# Case Study: A Minibinder for a THIF-Type NAD/FAD Binding Fold Domain

The target is a THIF-type NAD/FAD binding fold domain-containing protein from the Bacillus cereus group.

Target sequence: MIQLYPFNVDIPIHIVQVGTGGTGSLVAQYVAQQMVTSRITEIKGILADADSIEEKNLRNQYFIKNEIGKKKADVLAKRYSNPFGIDLRSYSEEYIETTDLLMKLFDSLKVNNKKESIKILISCVDNNCAIRS

Starting binder, 94 residues: DVLEEELVEFLVNLLEGIKNSGAFSHIIMGKEDDLIVIHFFAGDDDEDSEEDVEEYKKEAKKIVKELKNVVNAKELSKEELREIAKAFVKEIFN

Predicted complex (target, then binder):
Amino acid sequence: MIQLYPFNVDIPIHIVQVGTGGTGSLVAQYVAQQMVTSRITEIKGILADADSIEEKNLRNQYFIKNEIGKKKADVLAKRYSNPFGIDLRSYSEEYIETTDLLMKLFDSLKVNNKKESIKILISCVDNNCAIRS
Amino acid sequence: DVLEEELVEFLVNLLEGIKNSGAFSHIIMGKEDDLIVIHFFAGDDDEDSEEDVEEYKKEAKKIVKELKNVVNAKELSKEELREIAKAFVKEIFN
Repeated sequence: MIQLYPFNVDIPIHIVQVGTGGTGSLVAQYVAQQMVTSRITEIKGILADADSIEEKNLRNQYFIKNEIGKKKADVLAKRYSNPFGIDLRSYSEEYIETTDLLMKLFDSLKVNNKKESIKILISCVDNNCAIRS
Repeated sequence: DVLEEELVEFLVNLLEGIKNSGAFSHIIMGKEDDLIVIHFFAGDDDEDSEEDVEEYKKEAKKIVKELKNVVNAKELSKEELREIAKAFVKEIFN
């Protein structure tokens, strides 16, 4: 028996990625790619990072010189959202350091009081050396 | 059942792609209720101590108090990743 599955999967998937610096820009690219290719129709994301683009970021993070001073999360979200037809937003006002703020971000992605969504938190933390120093 | 497999494939493809990039020393995965948590850690050098791993876990718990079924996905095969993702997704839908 052939198992027939709809072209789309109607499961609300909400993604918050914290951190877009260092290798976090690489993770954001993979996340966007999966959002584009997924058969899940209600998938939305937020890139959350208060960091700004600096000259040192131009080498390995796909930023260009005229983006220096802009927020990394804002640039990446715009880069991947409209051109690929996905709902990927940014939150660059502050770092995400509390559960309350994290849950507010997830709540902002909800559409009405529908069935509980599946939430995916992606954290790109490159502060191991900073913490140890 | 079949809907669950689409989410499983999303997770597997995401994790496998990022794992094969070689950019991360640790990928700590866990869940709490309907929240799946994936932490990507890029060490400063080629080695991380067990003290570093404990610091990564503490940082993850600042945001999510009770992270369950914690694994380091970096060292899992694609088939092992799929089995873990299936377990996470099954528990969320039930």

All structures here are computed models, and the effects on binding are estimates drawn from them, not yet tested by experiment.

## 1. E to D at position 4, L to N at position 14

Both residues lie in the binder's first helix. E4 has no steady contact with the target, while L14 rests against the target's Y30, V31 and Q34. The paired substitution is predicted to reduce affinity for the target, so the parent sequence stands. D4 still touches nothing steadily, and N14 keeps only Q34. A polar amide probably suits the space beside Y30 and V31 less well than leucine does, though the pair is not separated.

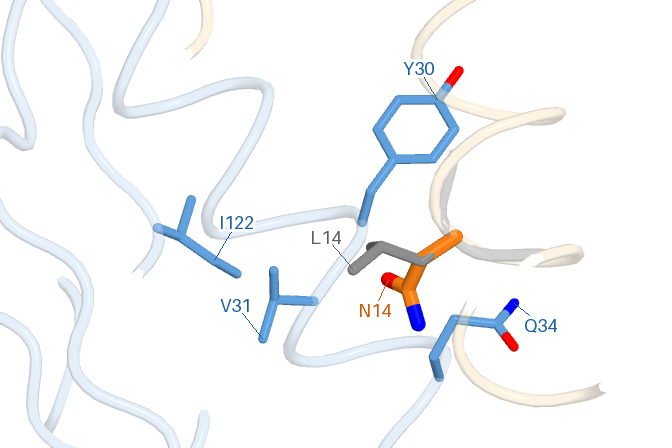
The L to N replacement at position 14, near target residues Y30, V31, Q34 and I122, with the old side chain in gray, the new one in orange and the target in blue. In every panel, a dashed line is a polar contact in that particular model; the description keeps to bonds found in a majority of the models.

## 2. H to K at position 39, D to I at position 44

H39, in the binder's second strand, hydrogen-bonds to the target's S123 and lies against it. D44, in a loop, makes no steady contact. The variant carrying both replacements is modelled as binding less tightly than the parent sequence, which is kept. K39 retains both interactions with S123, and I44 gains none. Helix contacts shift elsewhere, with L7 losing the target's I13 and I118, but the contacts at the two altered sites do not explain the result.

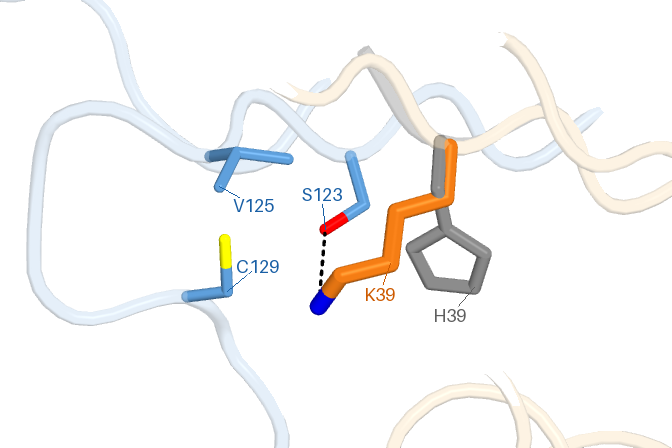
The H to K replacement at position 39, near target residues S123, V125 and C129.

## 3. F to Y at position 10, L to F at position 14

F10 sits mid-helix among the target's I15, Q34, M35, S38, I43 and I120. L14, one turn on, touches Y30, V31 and Q34. Computation suggests much poorer binding for this pair, and neither replacement is kept. Y10 now meets only I13 and S38, while F14 turns to I15, Q34 and I120. The larger ring at 14 may be crowding the site that F10 had filled.

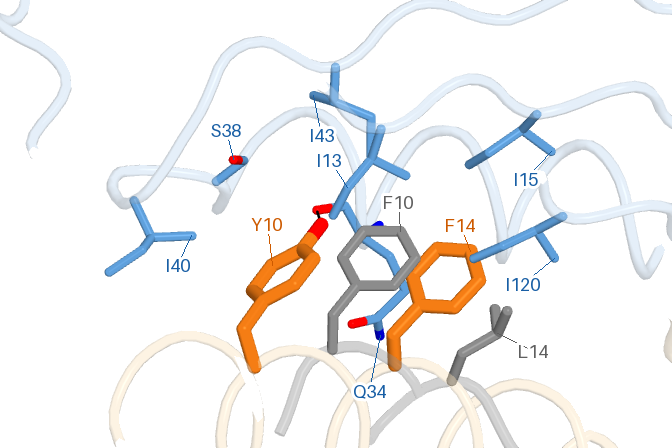
The F to Y replacement at position 10 and L to F at position 14, near target residues I13, I15, Q34, S38, I40, I43 and I120.

## 4. I to V at position 18, F to D at position 24

I18, near the end of the first helix, contacts the target's V27 and Y30. F24, in the following loop, covers T23 and V27. The double substitution is predicted to be about neutral for affinity, and the parent sequence is retained. V18 only grazes L26 and V27, and D24 has no steady contact. Elsewhere, the binder's E5 forms a salt bridge with the target's R39; this pairing of opposite charges may offset some of the lost hydrophobic contact.

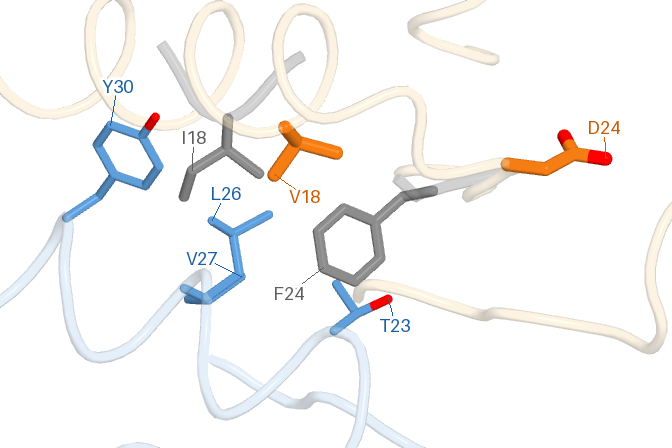
The I to V replacement at position 18 and F to D at position 24, near target residues T23, L26, V27 and Y30.

## 5. F to Y at position 10, I to L at position 63

F10 again starts among I15, Q34, M35, S38, I43 and I120. I63, in a loop, lies against the target's L102, and its backbone hydrogen-bonds to T99. The variant with both changes is expected to bind far less tightly than the parent sequence, which remains in place. Y10 loses M35 and I120, while L63 moves to L121 and gives up the T99 bond. Tyrosine's added hydroxyl is probably unwelcome in a largely hydrophobic pocket, but L63 may share the cost.

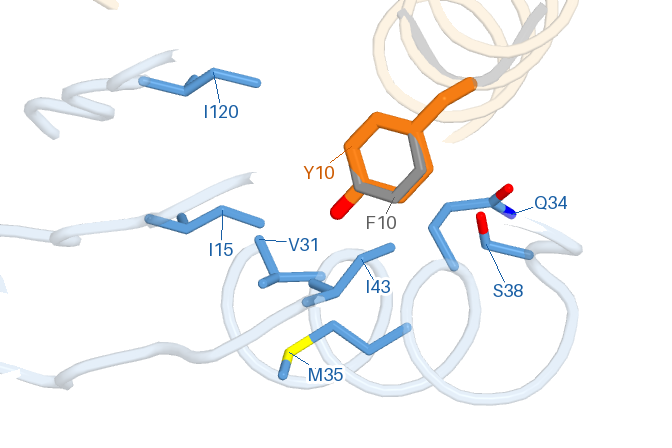
The F to Y replacement at position 10, near target residues I15, V31, Q34, M35, S38, I43 and I120.

## 6. L to M at position 14, I to T at position 18

L14 touches the target's Y30, V31 and Q34; I18 touches V27 and Y30. The models suggest poorer binding for the pair, so both positions revert. M14 makes only slight contact with V31 and I122, whereas T18 keeps both of its predecessor's partners. Methionine's flexible chain may settle less well here than leucine's compact one, although the replacement at 18 cannot be cleared.

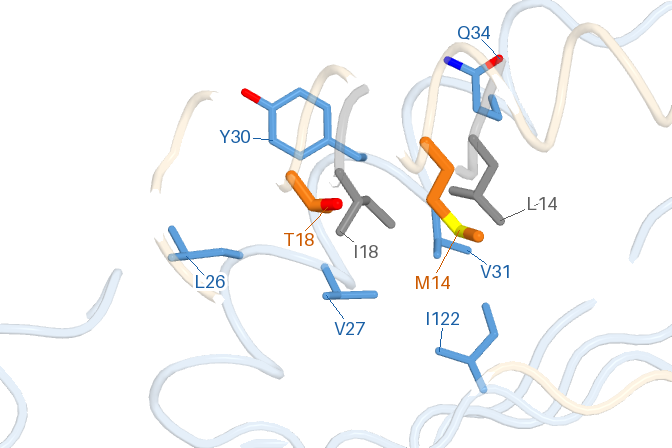
The L to M replacement at position 14 and I to T at position 18, near target residues L26, V27, Y30, V31, Q34 and I122.

## 7. I to L at position 18, D to E at position 34

I18 contacts the target's V27 and Y30. D34, in the loop before the second strand, forms a salt bridge and a backbone-to-backbone hydrogen bond with K119, while lying close to the like-charged E116. This double substitution is predicted to reduce affinity, and the parent sequence is unchanged. L18 adds L26 to its contacts. E34 preserves the salt bridge, but the backbone bond is gone. The extra length of glutamate may disturb the loop, though the contacts do not settle which replacement matters.

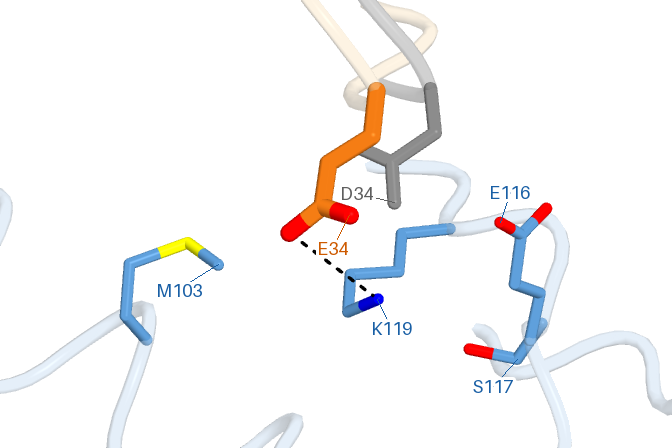
The D to E replacement at position 34, near target residues M103, E116, S117 and K119.

## 8. D to P at position 52, F to L at position 93

D52, in the second helix, has no steady contact with the target. F93, in the third, covers I11 and I118. The variant with both replacements is computed to bind less tightly than the parent sequence, and neither is adopted. P52 still touches nothing steadily, and L93 has only light contact with I118. Leucine's smaller, non-aromatic side chain probably covers this patch less fully, though a proline within a helix could also contribute.

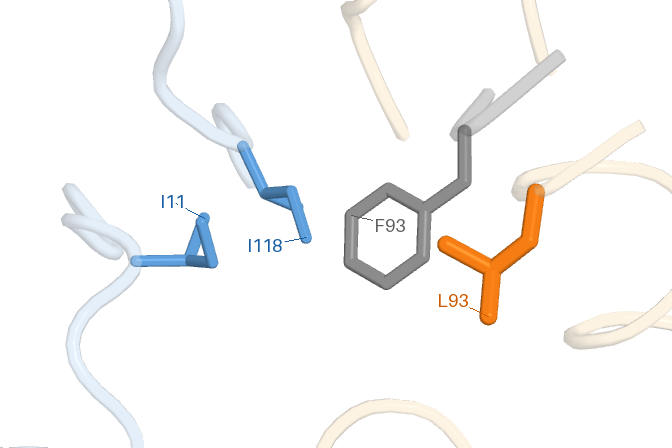
The F to L replacement at position 93, near target residues I11 and I118.

## 9. L to M at position 35, D to K at position 52

L35, in the second strand, lies against the target's F106 and K119. D52 again has no steady contact. Computation suggests better binding to the target, and both replacements are carried forward. M35 reaches L102, M103, F106, K119 and L121, while K52 remains without a steady partner. Methionine's longer, flexible side chain plausibly fills this hydrophobic area more completely, although K52 was not tested separately.

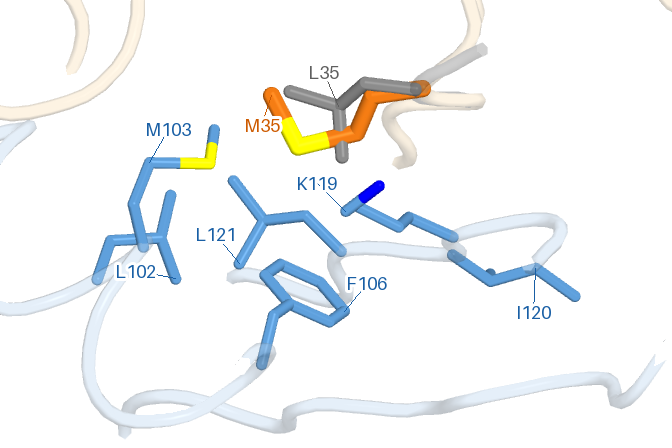
The L to M replacement at position 35, near target residues L102, M103, F106, K119, I120 and L121.

## 10. I to N at position 18, Y to F at position 56

I18 still contacts the target's V27 and Y30. Y56, in the second helix, touches V125. The paired substitution is predicted to enhance affinity, and the parent sequence now also carries N18 and F56. N18 retains Y30 but not V27, and F56 merely brushes S123. With fewer contacts at both sites, the models offer no clear local reason for the gain, and neither replacement can claim it.

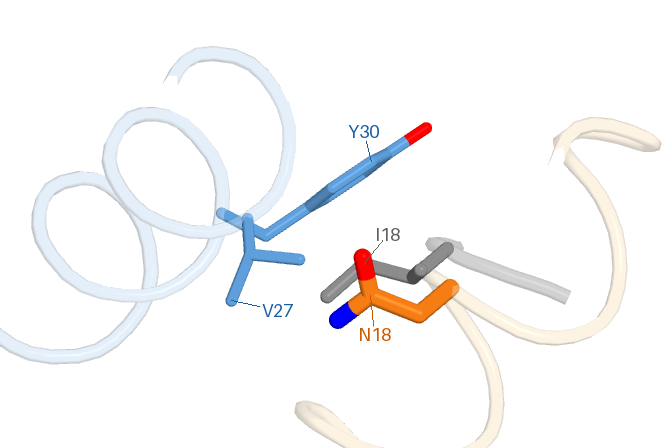
The I to N replacement at position 18, near target residues V27 and Y30.

## 11. L to F at position 3, I to L at position 36

L3, near the start of the first helix, rests against the target's V9 and I11. I36, in the second strand, joins K119 and L121 through backbone-to-backbone hydrogen bonds. The doubly changed variant is modelled as binding far less tightly than the parent sequence, which is kept. F3 touches F7, I11, I40 and I118, and L36 preserves both backbone partners. The bulkier ring may displace its neighbors, since F10 loses I120.

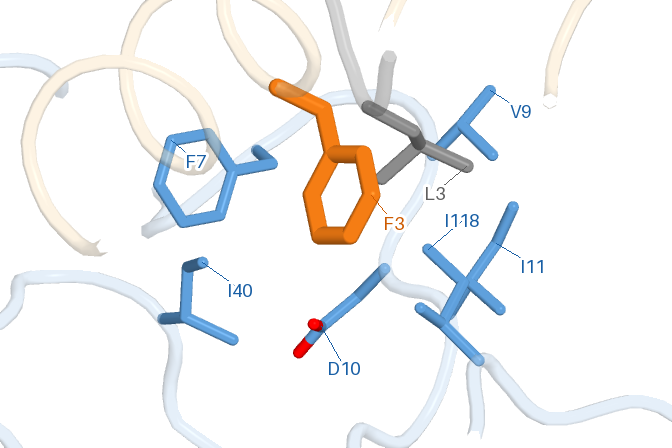
The L to F replacement at position 3, near target residues F7, V9, D10, I11, I40 and I118.

## 12. V to E at position 2, L to F at position 3

V2 makes slight contact with the target's V9, and L3 covers V9 and I11. The models suggest much poorer binding, and both replacements are dropped. E2 has no steady contact. F3 gathers more partners, V9, D10, I11, I40 and I118, yet L7 loses I13. Ring size at position 3 again seems a likely burden, with E2 a possible contributor.

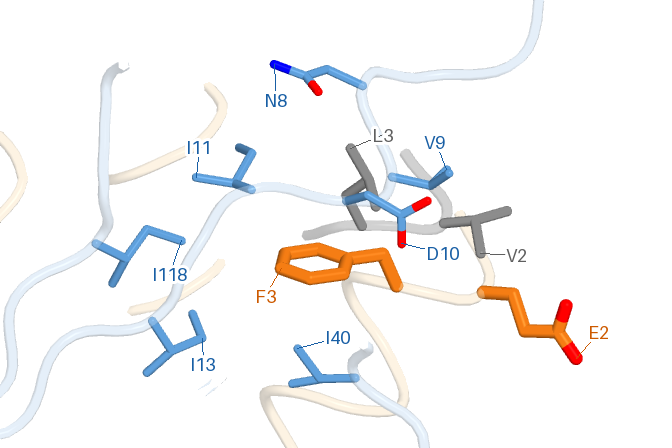
The L to F replacement at position 3 and V to E at position 2, near target residues N8, V9, D10, I11, I13, I40 and I118.

## 13. L to F at position 3, A to K at position 42

L3 begins against V9 and I11; A42, at the end of the second strand, sits against the target's T23. The double substitution is predicted to reduce affinity greatly, leaving the parent sequence as it was. F3 spans V9, I11, I40 and I118, while K42 only skims T23 and N127. L7 loses both I13 and I118, consistent with a bulky ring crowding its neighbor.

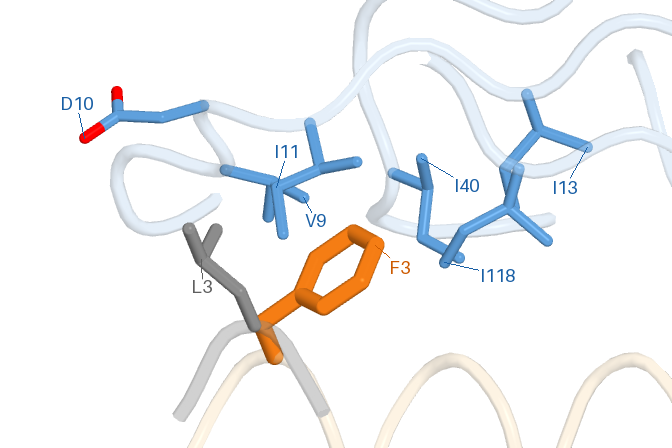
The L to F replacement at position 3, near target residues V9, D10, I11, I13, I40 and I118.

## 14. I to R at position 36, K to Q at position 65

I36 holds K119 and L121 through its backbone. K65, in a loop, lightly touches T99. The variant with both replacements is expected to bind far less tightly than the parent sequence, so neither persists. The binder shifts on the target, and neither R36 nor Q65 makes steady contact. Placing a long, charged side chain in this strand, close to the target's positively charged K119, is a plausible cause.

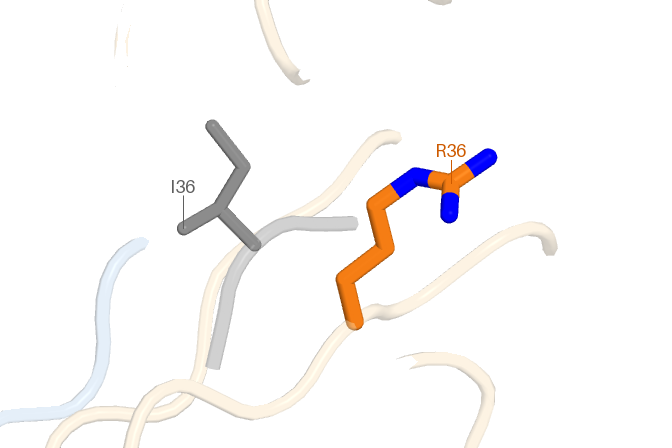
The I to R replacement at position 36, with the old binder laid onto the new pose and no target residue close enough to be drawn.

## 15. L to F at position 3, I to W at position 63

L3 touches V9 and I11. I63 now contacts the target's I96, E97, T98 and L102, with a backbone hydrogen bond to T99. Computation suggests much poorer binding, and the parent sequence is retained. F3 meets D10, I11, I40 and I118. W63 keeps I96, T98 and L102 and adds L121, but loses the T99 bond. Two larger aromatic side chains may be harder to accommodate together, and their effects cannot be divided.

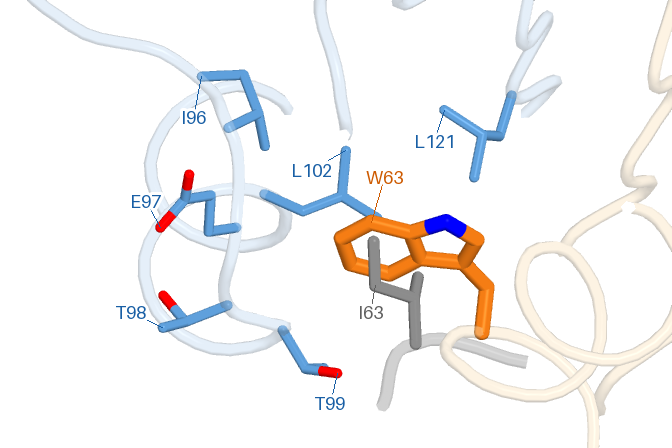
The I to W replacement at position 63, with the old binder laid onto the new pose, near target residues I96, E97, T98, T99, L102 and L121.

## 16. D to N at position 1, L to F at position 3

D1, at the binder's first position, has no steady contact, and L3 has its usual partners V9 and I11. The pair is predicted to reduce affinity greatly, and both changes are discarded. N1 remains without contact, while F3 touches D10, I11, I40 and I118. L7 again loses I13 and I118, which fits the idea that phenylalanine is too large here.

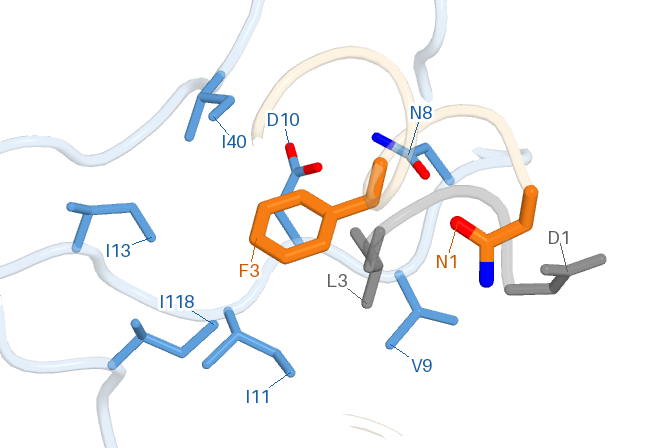
The L to F replacement at position 3 and D to N at position 1, near target residues N8, V9, D10, I11, I13, I40 and I118.

## 17. N to T at position 13, F to T at position 24

N13, in the first helix, lightly touches the target's Q34, and F24 covers T23 and V27. The variant with both replacements is modelled as binding far less tightly than the parent sequence, which does not change. T13 hydrogen-bonds to Q34 and rests against Y30, but T24 has no steady contact, and the whole binder shifts. Losing the aromatic ring at 24 may matter, yet D24 was nearly neutral in its earlier pairing, so the cause stays open.

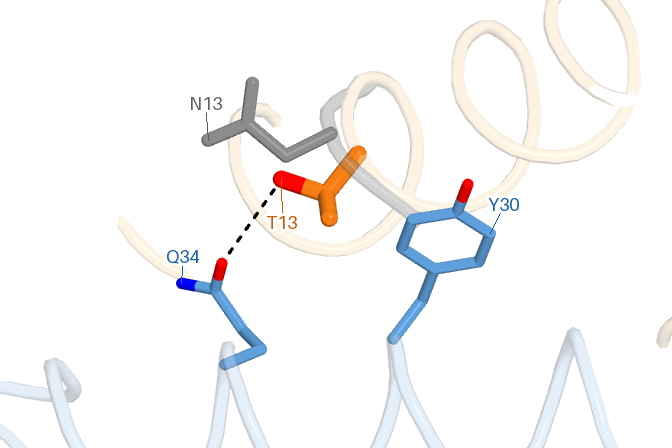
The N to T replacement at position 13, with the old binder laid onto the new pose, near target residues Y30 and Q34.

## 18. V to N at position 37, F to N at position 40

Both residues belong to the second strand. V37 covers the target's L121; F40 covers V27 and I122, and its backbone bonds with S123 and V125. The models suggest much poorer binding, and neither replacement is accepted. The variant cannot be placed reliably on the target, so its new contacts cannot be read. Polar amides probably replace hydrophobic side chains poorly here.

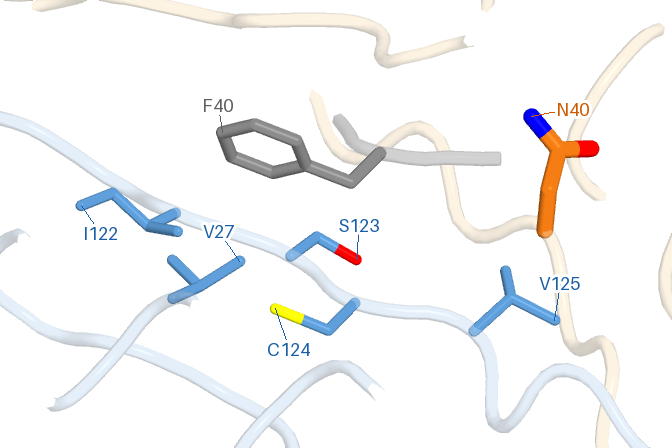
The F to N replacement at position 40, with the variant laid onto the earlier design's pose, near target residues V27, I122, S123, C124 and V125.

## The final design

The best design is the one from step 10, with N18, M35, K52 and F56. It is predicted to bind far more tightly than the starting binder.

Final sequence: DVLEEELVEFLVNLLEGNKNSGAFSHIIMGKEDDMIVIHFFAGDDDEDSEEKVEEFKKEAKKIVKELKNVVNAKELSKEELREIAKAFVKEIFN

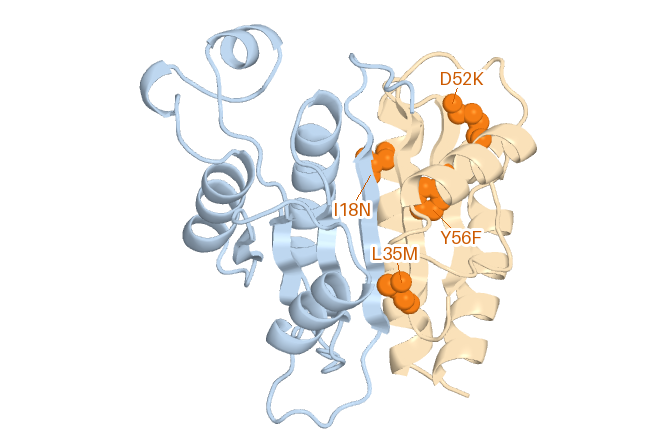
The whole final complex, with the target in pale blue, the binder in pale orange and the side chains that differ from the start as orange spheres.

## What this target wants from a binder

The predictions favor a hydrophobic first helix. At position 3 they favor leucine: phenylalanine is tried with five different partners and is always much worse, despite touching more of the target. Position 10 favors phenylalanine over tyrosine, which fares badly in both pairings. Position 14 favors leucine, since asparagine, phenylalanine and methionine all appear in weaker pairs. Position 18 is more forgiving: asparagine belongs to the best design, though its own effect is unknown.

In the second strand, methionine at 35 is favored for its reach across L102, M103, F106 and L121. Hydrophobic residues at 37 and 40 look important, but were altered only together. Position 36 contributes backbone bonds, and arginine there is best avoided, with some doubt left by its partner. An acid at 34 can pair with K119, and aspartate is the safer choice. Phenylalanine at 93 and isoleucine at 63 are reasonable to keep, though neither was tested alone.

Above all, the predictions warn against extra bulk at position 3 and against polar or charged groups in the hydrophobic strand. They also show that gaining contacts is no guarantee of tighter predicted binding.